Side-chain changes in a nanobody against a DUF2241 domain-containing protein

The binder, a nanobody, covers a mostly helical patch of its target, a DUF2241 domain-containing protein. Small hydrophobic side chains lie there beside exposed loop backbone, amides and charged groups. All structures and binding outcomes here are computed, not measured.

Target sequence: MNGETSLEKLLQSMKPELNDGEYVFVTGIDPMSLPDVEVVGSFKEREGWTVILQRSSADALKLPYSYVCAWITLTVHSSLEAVGLTAAFATALGKAGISCNVMAAYYHDHIFVGVNDAQNAMAVLNALSRQ

Starting binder: EVKLVESGGGLVQPGGSLRLSCAASGRTISTYGAGWYRQTPGKQRDLVAGISDSGIAWYGDSVKGRFTISRDNTKNTVYLQMNSLKPEDTAVYYCAAREAFPHSGESEYYWGQGTQVTVSS

Modelled complex:
């Protein structure tokens, strides 16, 4: 009951914002070795680093990628302890046939979708926030 | 493999209505997502409305409340009902379809040739 009430409040107050540019996921490089490149995010895996950066930066560094995406930020401050928010937007995007990659961060959740799905993803997320 | 043909465009007065149709051939699109986009010269295509294979619809902000997307899988056709048309709705309207469950997270889109809608007094 309380989680559903909190979830409804989070959904109604969330505002998806589409960040400018195109982004890619790369590996085989340490983000600390890239002082002149704006790294959007990174994650240390057993196989090495996953690094998220602008497509243009990856091209300039000749880093290979196969997935070009758009970066959407949910502007509401979500608690890392919040219940159901990630499931709600991932389910809504899934029902629309849109694959998403979620990065939960300190202040906001961030969603990466294929660049061709960006407008559809934004429309789906906006509809979800108005429930 | 999928061919999309739009129809129903034309000239209409502000406040009027039009119904666009998108007939698919070559393959049934019952398992595809579909959508309508519009484009004015020199600009990128903007999403107007989308619909999932199961009938869930979503809309661009500028048309919400005025336009309705629907599908009839028995006729392999997607529709856009456009009401309360405004001069800013003037554009070429394109139908698009894509697989509902892409494997790579990036969808391949099939596009129609477009149909002109002109809203002018």
């Amino acid at each position: 009951m309380n989680g559903e009430t909190s979830l409804e409040k989070l959904l109604q107050s969330m505002k998806p914002e589409l960040n400018d540019g195109e982004y890619v996921f790369v590996t085989g490089i340490d983000p600390m070795s890239l002082p002149d490149v704006e790294v959007v995010g990174s994650f240390k895996e057993r196989e090495g680093w996953t690094v998220i950066l602008q497509r243009s930066s990856a091209d300039a560094l000749k880093l290979p990628y196969s997935y070009v995406c758009a970066w959407i930020t949910l502007t509401v401050h979500s608690s890392l302890e919040a219940v159901g928010l990630t499931a709600a937007f991932a389910t809504a995007l899934g029902k629309a046939g849109i694959s998403c990659n979620v990065m939960a961060a300190y202040y906001h959740d961030h969603i990466f979708v294929g660049v061709n799905d960006a407008q559809n993803a934004m429309a789906v997320l906006n509809a979800l926030s108005r429930q | 493999e999928v061919k999309l043909v739009e129809s129903g465009g034309g000239l209409v007065q502000p406040g009027g209505s039009l119904r666009l149709s998108c007939a698919a051939s070559g393959r049934t699109i019952s398992t595809y997502g579909a959508g309508w986009y519009r484009q004015t010269p020199g600009k990128q295509r903007d999403l107007v409305a989308g619909i999932s294979d199961s009938g869930i619809a979503w809309y661009g902000d500028s048309v919400k409340g005025r336009f309705t997307i629907s599908r009839d899988n028995t006729k392999n056709t997607v529709y856009l009902q456009m009401n309360s048309l405004k001069p800013e709705d003037t554009a070429v309207y394109y139908c698009a379809a894509r697989e509902a469950f892409p494997h790579s997270g990036e969808s391949e889109y099939y596009w129609g040739q477009g149909t002109q809608v002109t809203v002018s007094s």

Numbering is sequential along each chain and follows no antibody scheme. At the start, the binder's framework meets target Q119, N120 and R130, CDR2 lies against target K95, A96, N120, A123 and V124, and CDR3 makes polar contacts around target G97 and D117. Each mutant changes the current lead, the best binder so far, and is compared with it.

Q: Binder F101, in CDR3, has no steady target contact. Would F to S at position 101 make a stronger or a weaker candidate?

A: Weaker, the prediction suggests, so the starting design stays. No reliable pose emerges, and the contacts do not explain the loss.

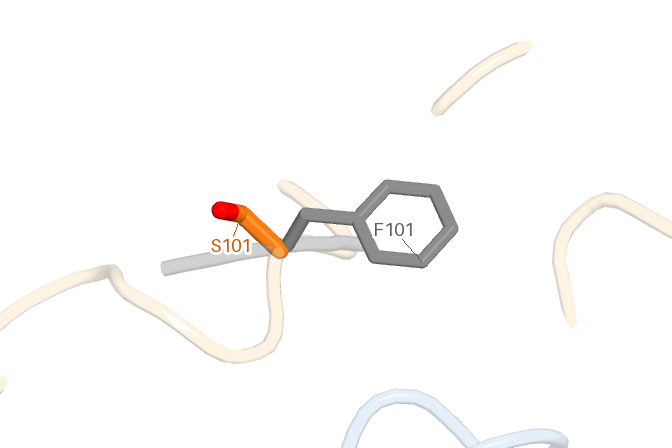
F to S at position 101, laid onto the earlier pose, with the old side chain gray and the new orange; target residues, blue in close-ups, are too distant to be drawn. The close-ups each come from a single predicted structure, whose polar contacts are dashed; the description keeps to bonds found in a majority of the models.

Q: Binder R98 forms a salt bridge with target D117 and hydrogen-bonds to the backbone of target A96 and G97, while binder E108 has no steady partner. Would R to D at position 98 with E to L at position 108, both in CDR3, alter binding?

A: Yes, predicted binding is weaker, and the pose is uncertain. Aspartate could repel target D117, though the two changes are not tested apart.

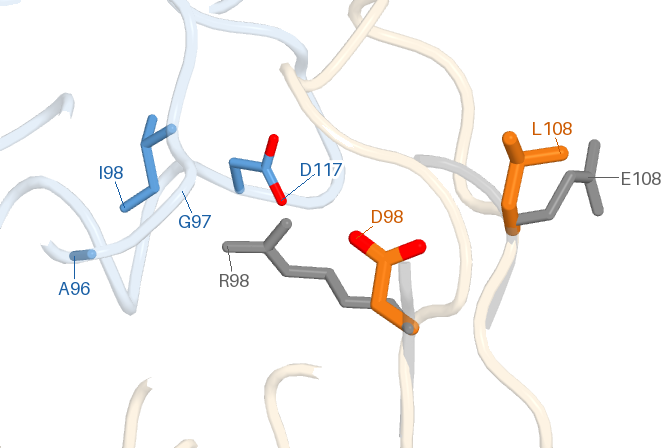
R to D at position 98 and E to L at position 108 on the earlier pose, with target A96, G97, I98 and D117.

Q: In CDR2, binder S52 grazes target K95 and A96, and binder I56 rests on that lysine. In CDR3, binder P102 brushes target G97. Do S to D at position 52, I to Y at position 56 and P to S at position 102 together impair binding?

A: No, they improve predicted binding, and this mutant becomes the current lead. Binder Y56 lies against target A127 and hydrogen-bonds to its backbone, while binder S102 still only brushes target G97. Target K95 gains packing from binder D52 and a salt bridge to binder D53. Either new polar contact may help, but no single change can take the credit.

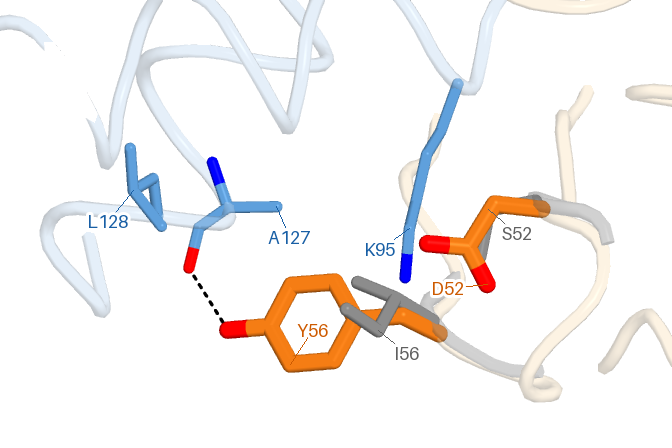
I to Y at position 56 and S to D at position 52 in the new pose, with target K95, A127 and L128.

Q: In CDR3, binder A100 now leans on target K95, and binder F101 covers target T91, G94 and K95, with a backbone hydrogen bond to that glycine. Would A to E at position 100 with F to T at position 101 make a stronger or a weaker candidate?

A: Weaker, as modelled. The pose shifts, and neither new residue holds a target contact. Despite some gains elsewhere, binder Y37 loses its hydrogen bond to target N120 and binder D53 its salt bridge. Lost ring packing may contribute.

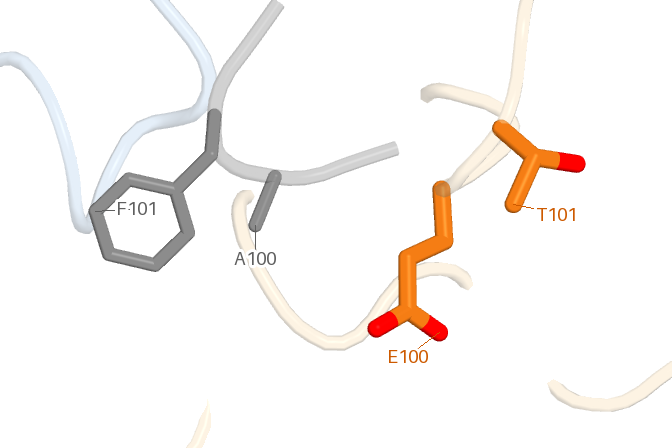
A to E at position 100 and F to T at position 101 in the new pose, with no target residue near enough to draw.

Q: Binder W58, in CDR2, sits against target A96, A123 and V124 and hydrogen-bonds to target N120. In CDR3, binder S102 and G105 skim target G97 and S99, respectively. Would W to I at position 58, S to G at position 102 and G to Q at position 105 leave binding any different?

A: Yes, it is predicted to be far weaker, with no dependable pose. Isoleucine lacks tryptophan's broad ring and hydrogen-bond donor, a plausible cause, though the other changes may share the blame.

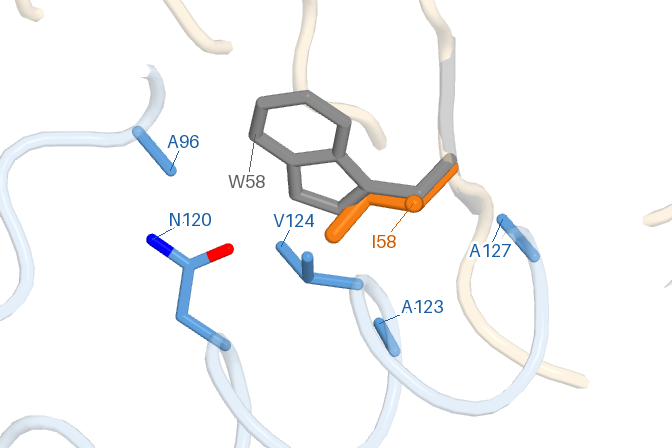
W to I at position 58 on the earlier pose, with target A96, N120, A123, V124 and A127.

Q: Binder S54, in CDR2, only just reaches target K95. Does S to R at position 54 impair binding?

A: No, predicted binding is left about intact, and the current lead stays. Arginine lies along target K95 but brings like charges together, so packing and repulsion may cancel.

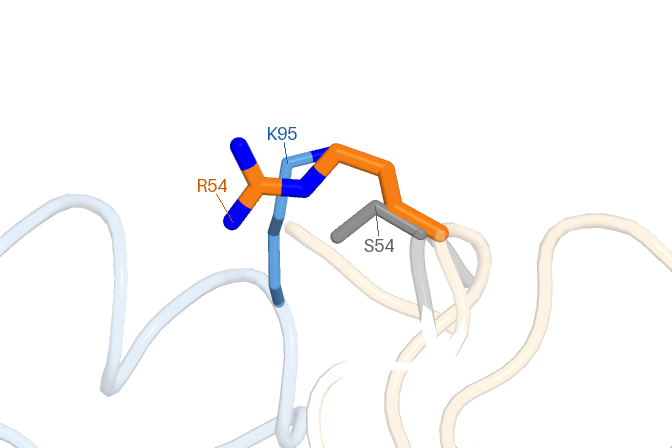
S to R at position 54, with target K95.

Q: Binder W58 spans target A96, N120, A123 and V124. Would W to L at position 58 alone make a stronger or a weaker candidate?

A: Far weaker, by prediction, and the binder cannot be placed with confidence. This isolates position 58 and suggests that hydrophobicity is not enough. The ring's shape, its hydrogen bond or both probably matter.

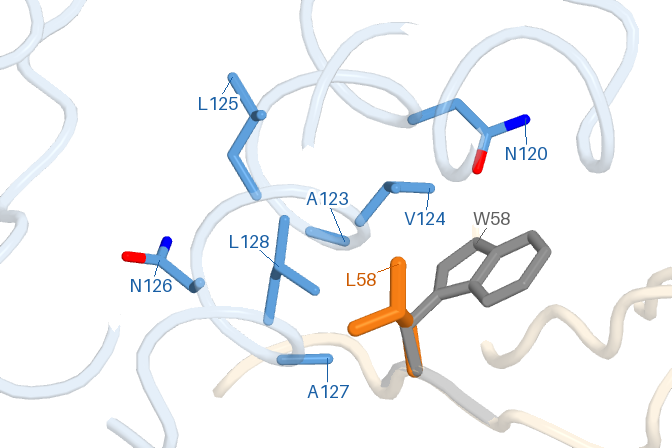
W to L at position 58 on the earlier pose, with target N120 and A123 through L128.

Q: Binder W58 bonds to target N120, binder F101 covers target T91, G94 and K95, and binder S107, in CDR3, grazes target G97. Would W to F at position 58, F to S at position 101 and S to T at position 107 affect binding?

A: Yes, computed binding is far weaker, without a trustworthy pose. Phenylalanine is aromatic but smaller than tryptophan and cannot donate the hydrogen bond. That may matter, although the accompanying changes cloud the comparison.

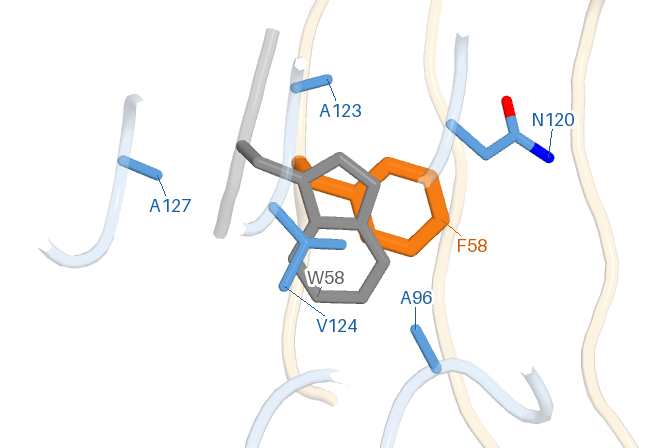
W to F at position 58, with target A96, N120, A123, V124 and A127.

Q: Binder S104, in CDR3, makes glancing contact with target S99. Does S to L at position 104 impair binding?

A: No, predicted binding is essentially unchanged, and the change is not kept. Leucine finds no steady partner, so its added hydrophobic surface probably goes unused.

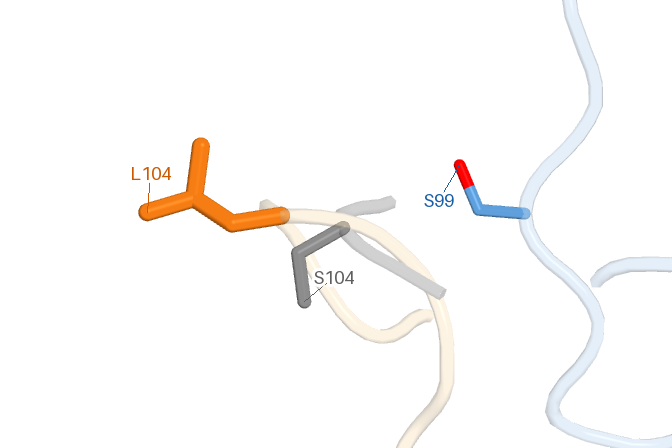
S to L at position 104, with target S99.

Q: Binder F101 lies over target T91, G94 and K95. Would F to Y at position 101 make a stronger or a weaker candidate?

A: Weaker, it seems from the prediction, which gives no reliable pose. The added hydroxyl may fit poorly or disturb the loop, but there are no dependable contacts to confirm either idea.

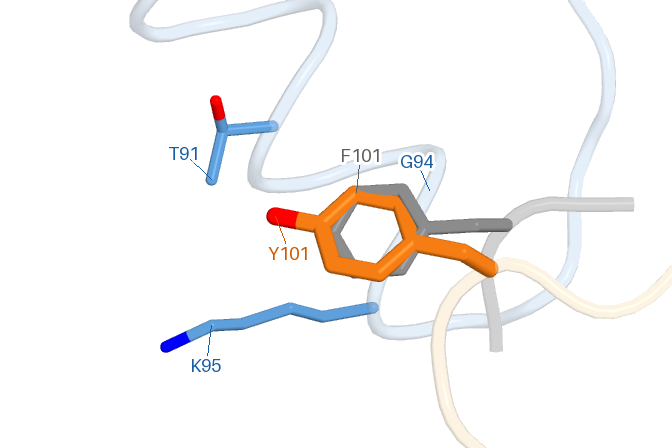
F to Y at position 101, with target T91, G94 and K95.

Q: Binder W58 meets target A96, N120, A123 and V124. In CDR3, binder E99 skims target G97 and binder A100 rests on target K95. Would W to T at position 58, E to S at position 99 and A to Y at position 100 alter binding?

A: Yes, it is expected to be far weaker, and the pose is unresolved. Threonine is probably too small to replace tryptophan, though its share of the loss is not isolated.

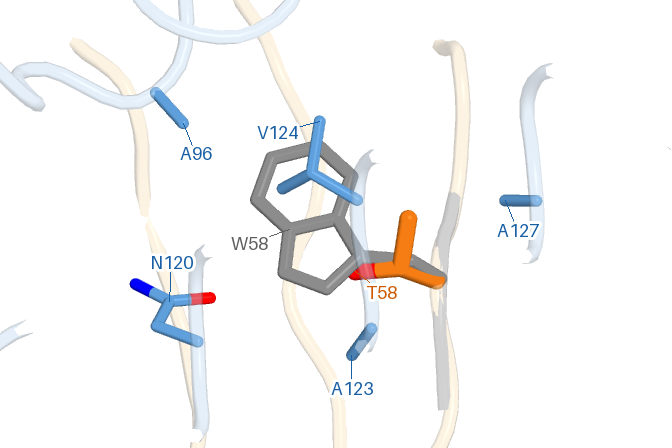
W to T at position 58 on the earlier pose, with target A96, N120, A123, V124 and A127.

Q: Binder D52 presses against target K95. Does D to S at position 52, which restores the starting residue, impair binding?

A: No, it improves predicted binding, and this mutant becomes the current lead. Serine hydrogen-bonds to the backbone of target K95 and nestles against target A96. The pose shifts, moving binder Y56 from target A127 onto target K95 and A96, and binder D53 loses its salt bridge. A small donor apparently suits this spot better than a carboxylate, even beside a lysine. The earlier gain therefore seems to come from position 56, position 102 or both.

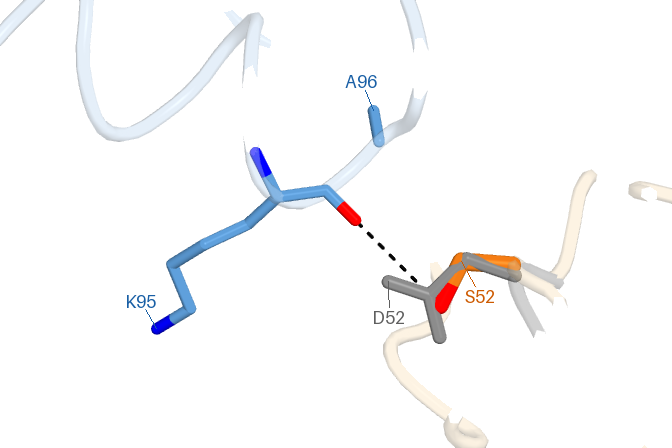
D to S at position 52 in the new pose, with target K95 and A96.

Q: Binder Y56 now rests on target K95 and A96. Would Y to M at position 56 make a stronger or a weaker candidate?

A: Weaker, as computed. Methionine settles on target V124, A127 and L128 in a shifted pose. Binder W58 loses its packing against target N120, and binder D61 its salt bridge to target R130. The new hydrophobic contacts may not repay those losses.

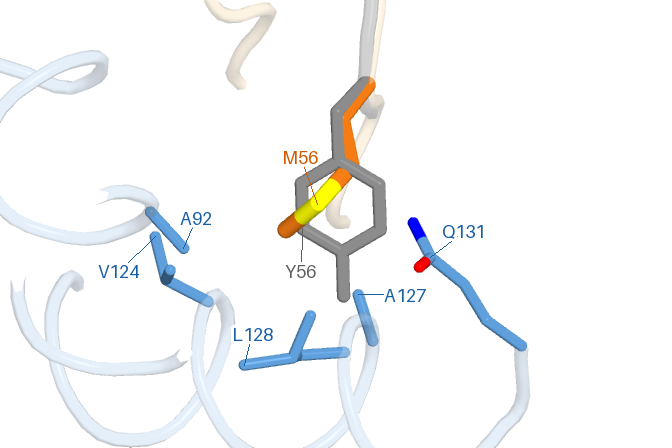
Y to M at position 56 in the new pose, with target A92, V124, A127, L128 and Q131.

Q: In the current lead, neither binder G33, in CDR1, nor binder F101 holds a target contact. Would G to V at position 33 with F to S at position 101 leave binding any different?

A: Yes, predicted binding is stronger, and both changes are carried forward. Binder V33 lightly touches target A96 and G97, binder S101 has no steady partner, and binder Y109 loses a hydrogen bond to the backbone of target N116. These contacts hardly explain the gain. Valine may fill space or stiffen its loop, but it is never tested alone, and the serine that hurt the starting design may behave differently here.

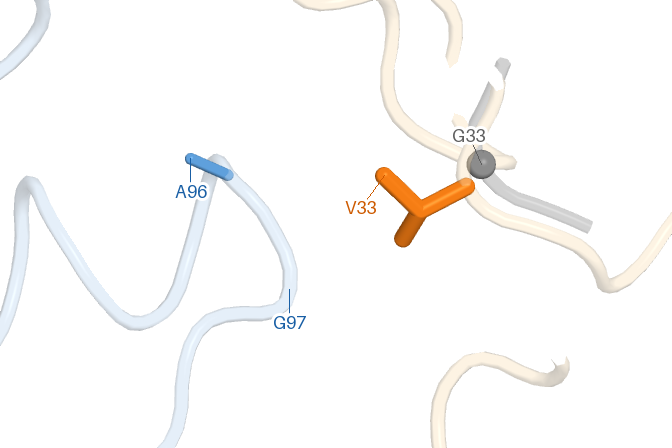
G to V at position 33, with target A96 and G97.

Q: In CDR2, binder G50 grazes target N120 and binder S54 grazes target K95, while binder W58 engages target A96, N120 and V124. Do G to P at position 50, S to T at position 54 and W to L at position 58 impair binding?

A: Yes, predicted binding is severely impaired, with no credible pose. Leucine at 58 is very damaging alone in an earlier lead and may suffice here, though proline could also strain the backbone.

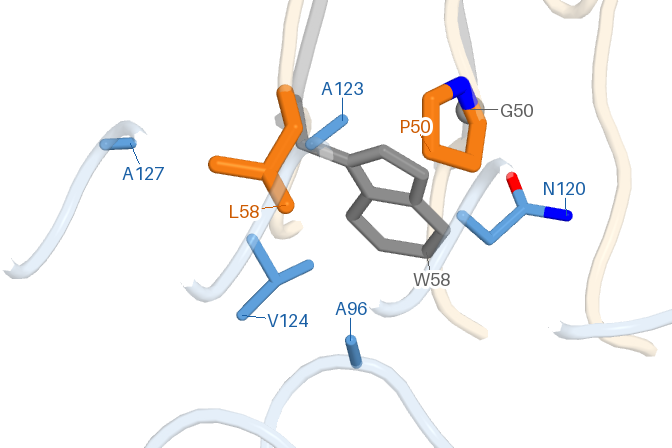
W to L at position 58 and G to P at position 50 on the earlier pose, with target A96, N120, A123, V124 and A127.

Q: Binder S52 bonds to the backbone of target K95 and touches target A96, and binder Y56 lies on both. Would S to W at position 52 with Y to V at position 56 make a stronger or a weaker candidate?

A: Far weaker, by prediction, and the binder's placement is uncertain. Tryptophan probably crowds a spot that fits serine, and valine may fall short of tyrosine's reach, but the effects cannot be separated.

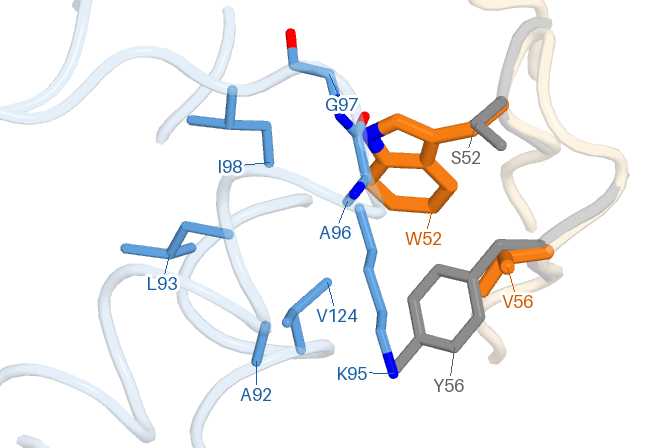
S to W at position 52 and Y to V at position 56 on the earlier pose, with nearby target residues including K95, A96, G97 and V124.

The best design carries G to V at position 33, I to Y at position 56, F to S at position 101 and P to S at position 102. Its predicted binding is far better than the starting design's, and its interface is modelled with confidence.

Final binder: EVKLVESGGGLVQPGGSLRLSCAASGRTISTYVAGWYRQTPGKQRDLVAGISDSGYAWYGDSVKGRFTISRDNTKNTVYLQMNSLKPEDTAVYYCAAREASSHSGESEYYWGQGTQVTVSS

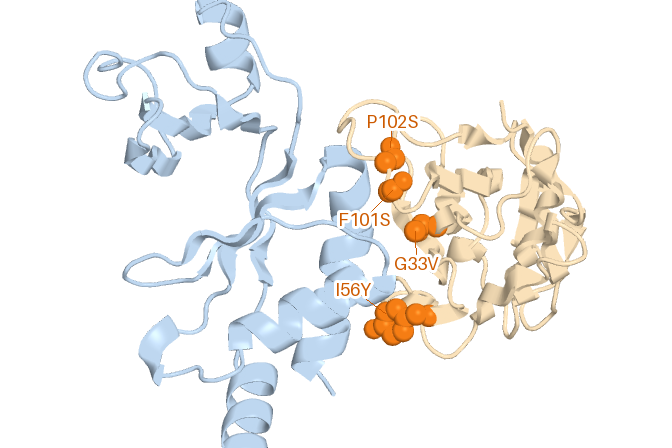
The final complex, with the target pale blue, the binder pale orange and side chains that differ from the start as orange spheres.

The predictions favor, above all, tryptophan at binder position 58, covering target A96 and V124 and hydrogen-bonding to target N120. Nearby, they favor a small hydrogen-bonding serine at 52 and a tyrosine ring at 56, both against target K95 and A96. Valine at 33 and serine at 101 are supported only as a pair.

The favored interface also keeps its polar contacts, though none is tested singly. Binder R98 and Y109 hold target D117, binder Y37, R45 and L47 meet the target's Q119 and N120 region, and binder D61 pairs with target R130. The predictions argue against smaller residues at 58, aspartate at 52 and methionine at 56, and less directly against bulk at 52 or an acid at 98. Larger side chains tried singly at the peripheral positions 54 and 104 bring no predicted gain.